The starting design was a 93-residue helical minibinder, modelled against a bacterial transcriptional regulator, the AbiEi antitoxin of a type IV toxin-antitoxin system.

Target sequence: MKRQQLIQKLEILGKDVFSIKDLKKLFPEETHLKIPVKRMLDAGVLIQITRGIYTLKREKLDIEKVATQLYYPSYISFESALSKYGIINQGLYGLTLATTRHTKKMTFADVECEYSKLQEALFFGFDLINGTYLAQPEKAFLDQIYLMTLGKRIGNTSEWYLSDLDKEKLAEYLPFYNASVRKKVSELGF

Starting design: HEDLSKYTTEELWKKYYRAFAGIRNKNKDEEDVERLIRYAKELKKRSGGSKELQEALQEFIDLLKIVINIKATEEDLNKIQRAFFKVAEAKFR

In silico complex, binder last:
Amino acid sequence: MKRQQLIQKLEILGKDVFSIKDLKKLFPEETHLKIPVKRMLDAGVLIQITRGIYTLKREKLDIEKVATQLYYPSYISFESALSKYGIINQGLYGLTLATTRHTKKMTFADVECEYSKLQEALFFGFDLINGTYLAQPEKAFLDQIYLMTLGKRIGNTSEWYLSDLDKEKLAEYLPFYNASVRKKVSELGF
Amino acid sequence: HEDLSKYTTEELWKKYYRAFAGIRNKNKDEEDVERLIRYAKELKKRSGGSKELQEALQEFIDLLKIVINIKATEEDLNKIQRAFFKVAEAKFR
Repeated sequence: MKRQQLIQKLEILGKDVFSIKDLKKLFPEETHLKIPVKRMLDAGVLIQITRGIYTLKREKLDIEKVATQLYYPSYISFESALSKYGIINQGLYGLTLATTRHTKKMTFADVECEYSKLQEALFFGFDLINGTYLAQPEKAFLDQIYLMTLGKRIGNTSEWYLSDLDKEKLAEYLPFYNASVRKKVSELGF
Repeated sequence: HEDLSKYTTEELWKKYYRAFAGIRNKNKDEEDVERLIRYAKELKKRSGGSKELQEALQEFIDLLKIVINIKATEEDLNKIQRAFFKVAEAKFR
């Protein structure tokens, strides 16, 4: 297994994080993949993210893309998505994601990724864009309100920039949330 | 051959939602796609009285069948996500 062959195969699959099992699928004729992996780790070609999970060392690592692959299924939502859309205007020290799995915090490349559990029935309203799963603005807004009604997140909605939210899309998504969310959204003028 | 007849319709919807969450990852498993198709087909059979739900489920199944044998593009996965939402919307009404 050579560095350029690995890079080419990972790019074809759009895969940024991988295990030895993933490498066996990519290089089925290779018999001793741990040897070149260790050499690449020692040479600084690979970085070990967690036990048994690796990524290529890059000058420009897309942490958002990697985070959605690291603990899946997941999508970027909450403060991270709201900030990306300009709905909130605050500095972020980490990345916030929704998942159907248990709530979990992980640190990668000095970025804390906070995965917050949503029910499977709420796992919609996001798009895959350039390898990144990102909530639509309306969905990120509703996800944030939802966890705020549960006391799990905080926010001052009077400071939010909500004028660009699509009211028809909000109306489509809103019935899937609880009565507290519907009440709060109504109080905000939707 | 999992016996779907032993599940209530509500239990089957829960399995359907859980199976779909796994598909949205680019690391989808063909077996997981096949399982989701089986759940969607059974739910379609049980959706008597709602033509909208039957049609939404059929569109979803057709999209899944396309990607089971080929590498899905990002647009394919987004189309599947939108079809999944149409099923949920039709079910809710």

The structures and effects described here are all computed predictions, untested by experiment.

The binder lay mainly along its fourth helix. At one end, its E74, L77 and N78 met the target's strand and turn from D127 to G131. Further along, its F85, A88, E89 and F92 faced a patch formed by target F124, E172, Y173, P175 and F176. Binder loop residues 24 to 26 reached target Y72, F126, L128 and Y133, while Y17 and R18 of the binder's first helix met target E120.

Trial 1 changed R to L at position 82 and F to S at position 85, and predicted affinity came out behind the start. Binder R82 had only grazed target D127, whereas F85 had nestled among target F124, E172, Y173 and F176. The variant could not be placed reliably. Losing the ring seems the likelier cause, though the mutations were not separated.

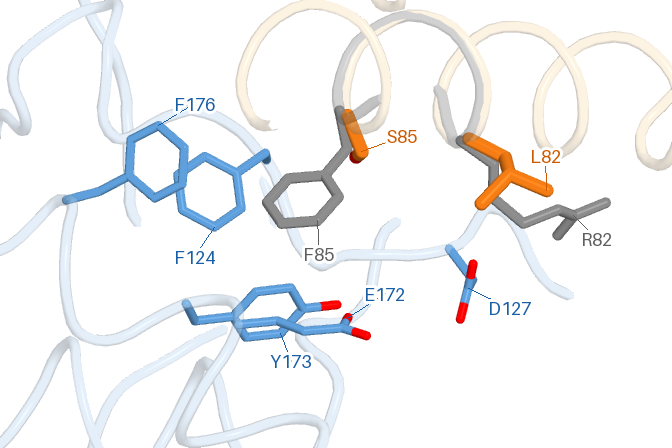
R to L at position 82 and F to S at position 85, laid onto the earlier pose, with old side chains gray, new ones orange, and target F124, D127, E172, Y173 and F176 blue. Dashes in these pictures mark polar contacts in a single prediction; only those that persist from model to model count as bonds in the text.

Trial 2 changed F to W at position 85, and the model indicated impaired binding. No dependable pose emerged, so crowding of the target's aromatic patch by the larger ring is only a guess.

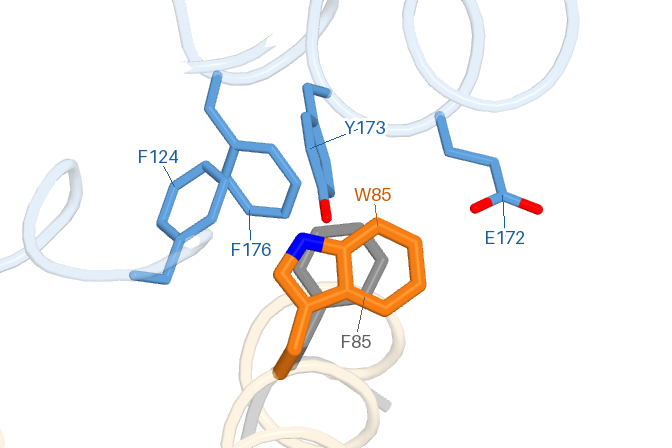
F to W at position 85, with target F124, E172, Y173 and F176.

Trial 3, F to L at position 92, was predicted to make a far stronger binder. The phenylalanine had rested on target P175 alone, while leucine reached both P175 and F176, suggesting a better fit against that helix. Binder K71 lost a hydrogen bond to the backbone of target I12, but this became the best design so far.

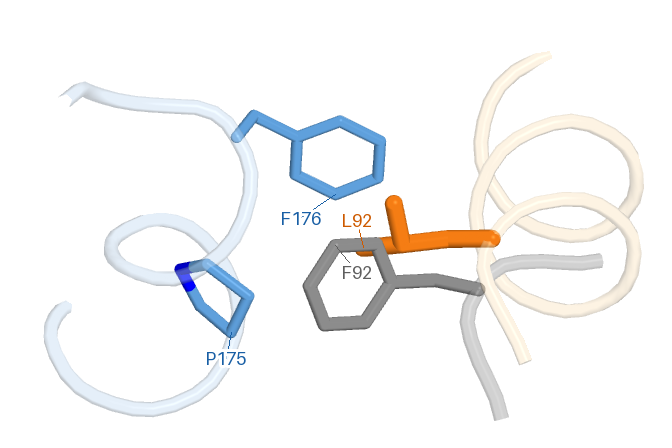
F to L at position 92, beside target P175 and F176.

Trial 4 put F to W at position 85 into this new background, and computed affinity fell far behind. Again the phenylalanine's aromatic contacts gave way to an uncertain placement, consistent with a site too tight for tryptophan.

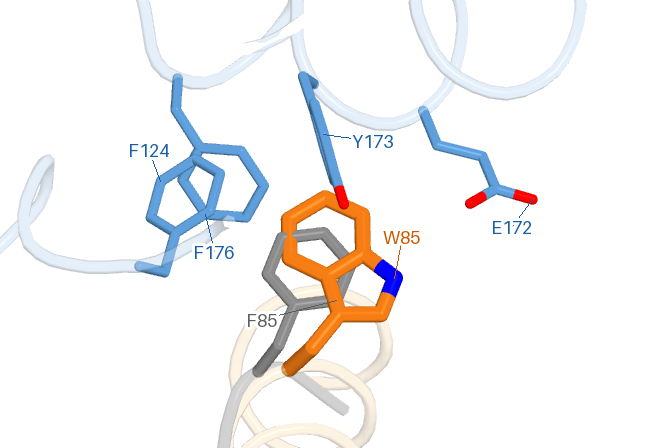
F to W at position 85, among target F124, E172, Y173 and F176.

Trial 5 changed E to K at position 89, and modelled binding improved. The glutamate had sat near the like charge of target E172. Lysine formed a salt bridge with that residue and lay against both it and target F176, plausibly relieving repulsion while adding packing. K89 was carried forward.

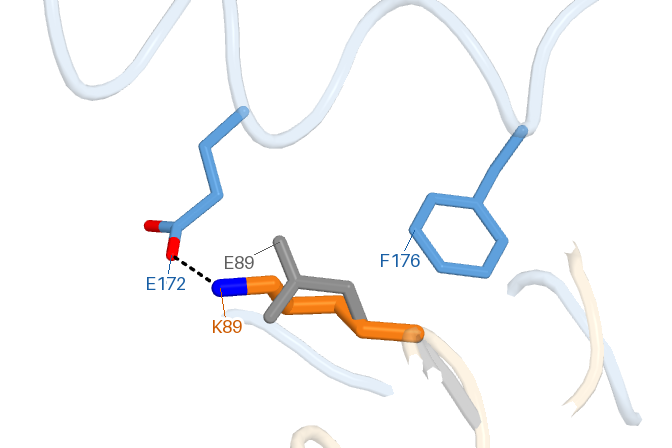
E to K at position 89, with target E172 and F176.

Trial 6 combined D to A at position 29 with L to Y at position 92, leaving a binder predicted to be weaker. Loop position 29 lost a faint contact with target K25, and binder N27 left target K15. Tyrosine kept the contacts with target P175 and F176 and hydrogen-bonded to the P175 backbone. An aromatic ring may suit position 92 less well than leucine, but either mutation could be responsible.

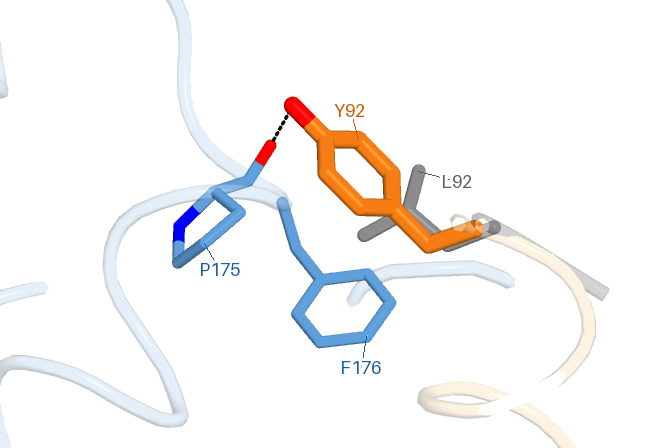
L to Y at position 92, beside target P175 and F176.

Trial 7 changed A to P at position 88, and predicted affinity dropped far below the best design so far. Both residues touched target F176, but binder K89 lost its contact there, while binder R82 gained a salt bridge to target D127. Proline lacks the amide hydrogen a helix relies on and probably disturbed the fourth helix.

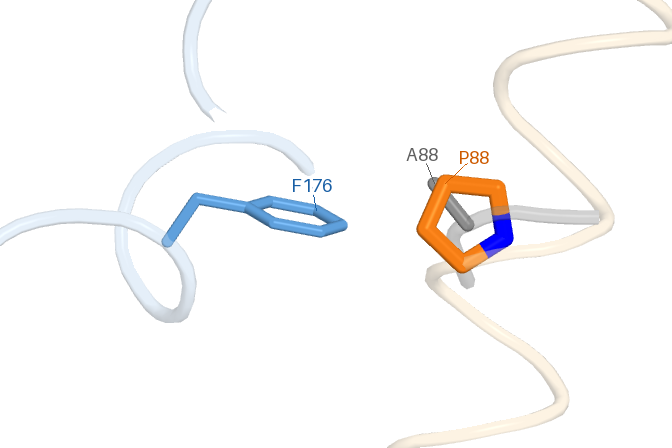
A to P at position 88, next to target F176.

Trial 8 paired N to I at position 27 with K to R at position 71, and modelled binding was essentially unaltered. Loop position 27 met target K15 either way. Position 71 traded packing against target I12 for a glancing contact with E11, and binder A21 picked up target P73. Neither mutation was kept.

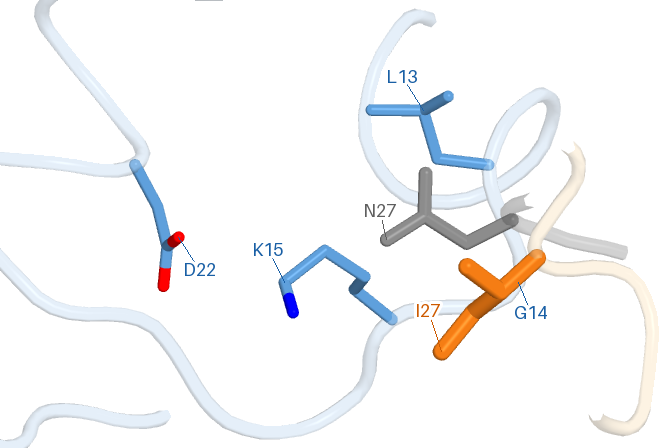
N to I at position 27, near target L13, G14, K15 and D22.

Trial 9, A to N at position 21, was predicted to give about as good a binder. This first-helix residue exchanged target T100 for F123, apparently an even trade, and alanine stayed.

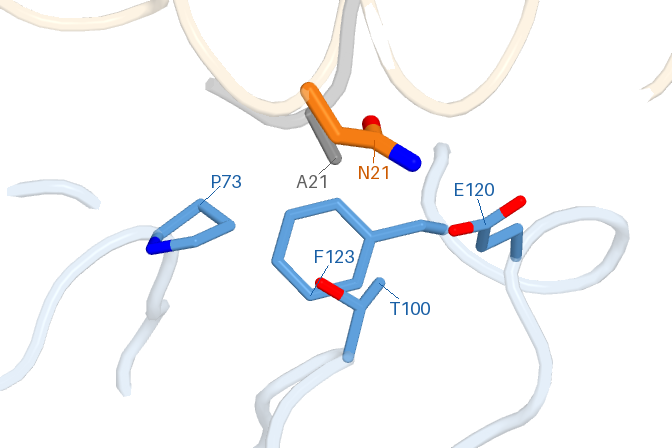
A to N at position 21, with target P73, T100, E120 and F123.

Trial 10 changed F to V at position 85, and computed affinity came out far behind. Valine still touched target F124 and Y173 but no longer reached E172 or F176. Binder Q81 and N27 also lost target F126 and K15, respectively, although binder E74 gained target I129. With both smaller and larger replacements faring worse, the site appeared sized for phenylalanine.

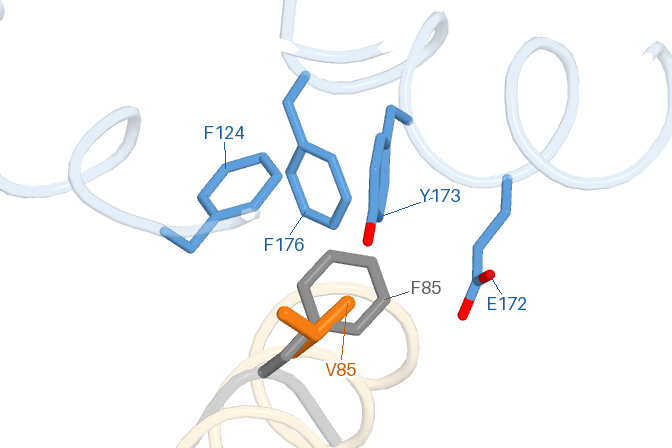
F to V at position 85, among target F124, E172, Y173 and F176.

Trial 11 changed E to D at position 74, and the model reported poorer binding. Glutamate had lain against target L128 and N130 and hydrogen-bonded to the backbone of N130 and G131. Aspartate kept only the L128 contact. It carries the same charge but is one methylene shorter, so reach was probably what mattered.

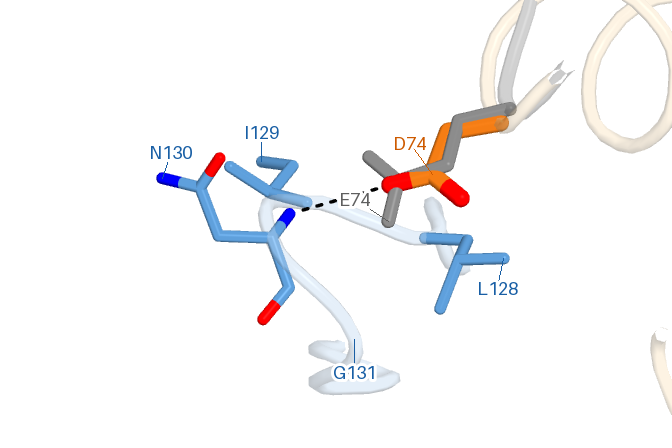
E to D at position 74, beside target L128, I129, N130 and G131.

Trial 12, N to R at position 78, left a much weaker binder in the prediction. Asparagine had fitted against target D127 and L128, with a hydrogen bond to the L128 backbone. The variant had no trustworthy pose; presumably the long, charged arginine could not reproduce that close approach to the strand.

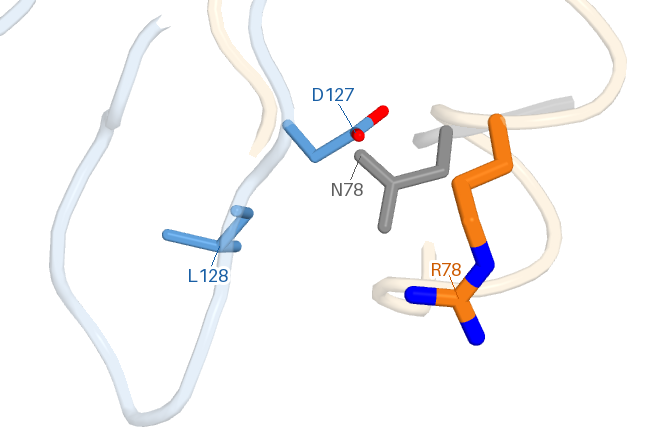
N to R at position 78, with target D127 and L128.

Trial 13 changed F to Q at position 84, and predicted affinity came out about even. The phenylalanine had only brushed target F123, and glutamine made no persistent contact, as befits a peripheral position. Binder N27 and N78 lost contact with target K15 and D127, respectively, at no evident cost. F84 was retained.

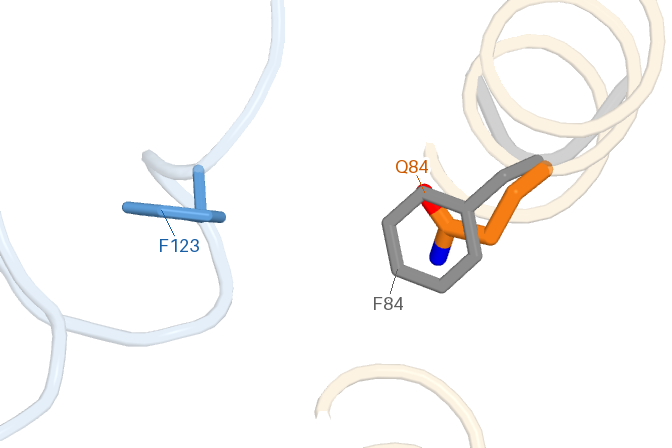
F to Q at position 84, near target F123.

Trial 14 changed K to L at position 71, and computed binding was impaired. From its loop, lysine had leaned on target I12, which leucine scarcely reached. That loss is an incomplete explanation, since the arginine variant in trial 8 also gave up the contact and held level.

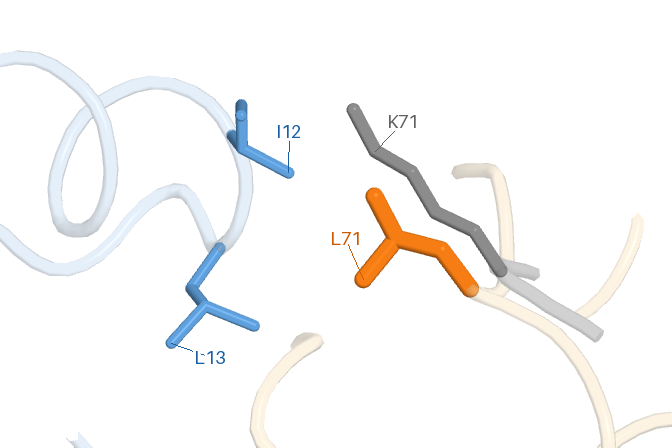
K to L at position 71, near target I12 and L13.

Trial 15 combined R to V at position 24 with K to I at position 89, giving a binder predicted to be stronger. Binder R24 had by then been lying against target Q69 and Y72, with a backbone hydrogen bond to Y72. Valine settled instead among target P73, F123, F126 and Y133, a largely nonpolar cluster. Neighbouring binder N25 gained contacts with target T68 and Y133 and a hydrogen bond to the S74 backbone. Isoleucine kept the packing against target E172 and F176 without the salt bridge. Both mutations were carried forward, though this trial alone could not divide the credit.

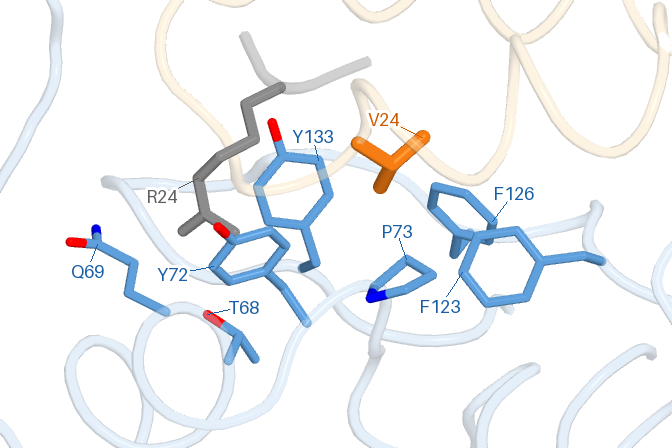
R to V at position 24, with target T68, Q69, Y72, P73, F123, F126 and Y133.

Trial 16 changed A to W at position 88, and modelled affinity fell far behind the best design so far. Tryptophan kept target F176 and added packing against target A121 and a hydrogen bond to its backbone. However, binder V24 lost target P73 and F123, and binder L92 lost target P175. The bulk seems to have shifted the binder off contacts elsewhere.

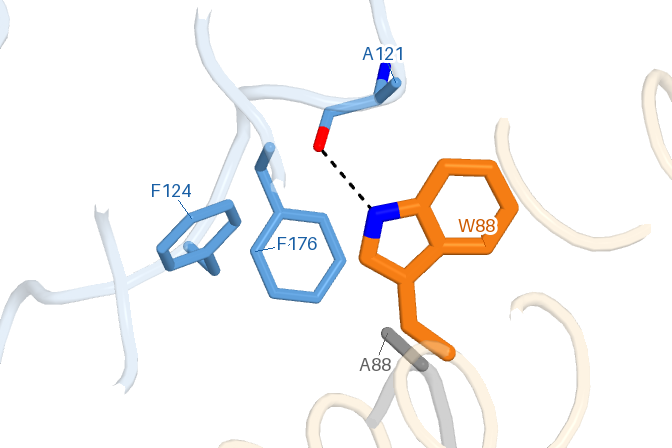
A to W at position 88, beside target A121, F124 and F176.

Trial 17 changed V back to R at position 24, and predicted binding was severely impaired. Arginine still touched target P73, F123 and F126, and swapped packing against Y133 for a backbone hydrogen bond. Binder N25, however, lost its contacts with target T68, S74 and Y133. This isolated the value of valine, which probably lay partly in seating its neighbour.

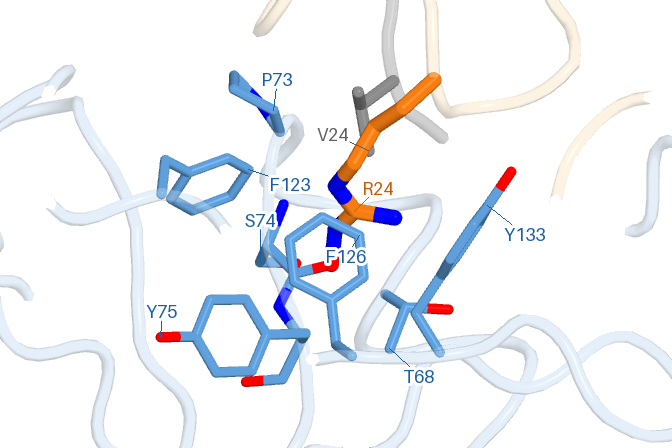
V to R at position 24, with target T68, P73, S74, F123, F126 and Y133.

Trial 18, L to V at position 77, was expected to leave the binder about equally strong. The smaller side chain still met target L128, and although binder L92 lost target P175, no clear penalty followed. Leucine was retained.

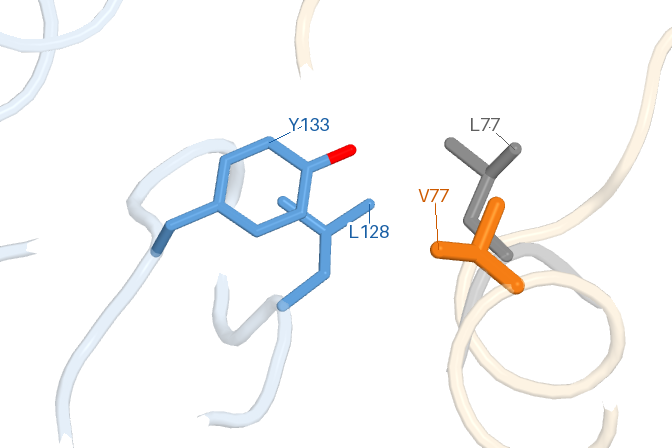
L to V at position 77, near target L128 and Y133.

The best design overall came from trial 15. It differed from the start by V24, I89 and L92, had a confidently modelled interface, and was predicted to bind far better.

Final design: HEDLSKYTTEELWKKYYRAFAGIVNKNKDEEDVERLIRYAKELKKRSGGSKELQEALQEFIDLLKIVINIKATEEDLNKIQRAFFKVAIAKLR

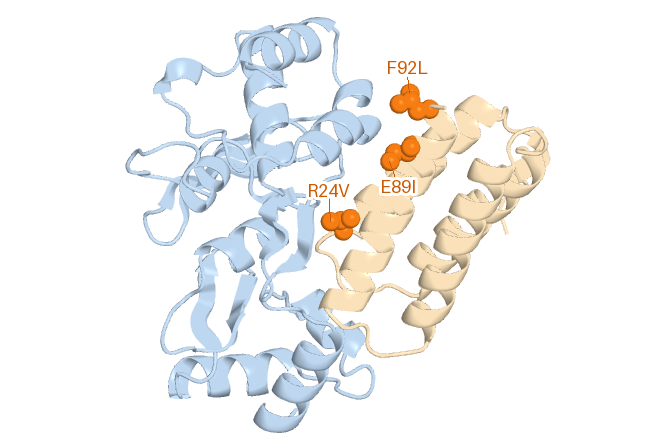
The whole final complex, with the target pale blue, the binder pale orange and the side chains that differ from the start as orange spheres.

Against this target, the predictions favor an unbroken helix across the patch around target F124, Y173 and F176. On the binder, that means phenylalanine at 85, a small alanine at 88 and leucine at 92. Position 89 should pack against target E172 and F176 without a negative charge; lysine and isoleucine both did so, and isoleucine was not shown to be the better choice. Along the target's strand and turn, the predictions favor binder E74 and N78, polar side chains of a suitable length to hydrogen-bond to the backbone. In the binder's loop, they favor a compact, nonpolar valine at 24, with N25 beside it reaching target S74.

Binder positions 21, 77 and 84 tolerated the mutations tried. The changes to avoid, by these predictions, are resizing F85, placing proline or a bulky ring at 88, shortening E74, putting leucine at 71, and putting arginine at 24 or 78.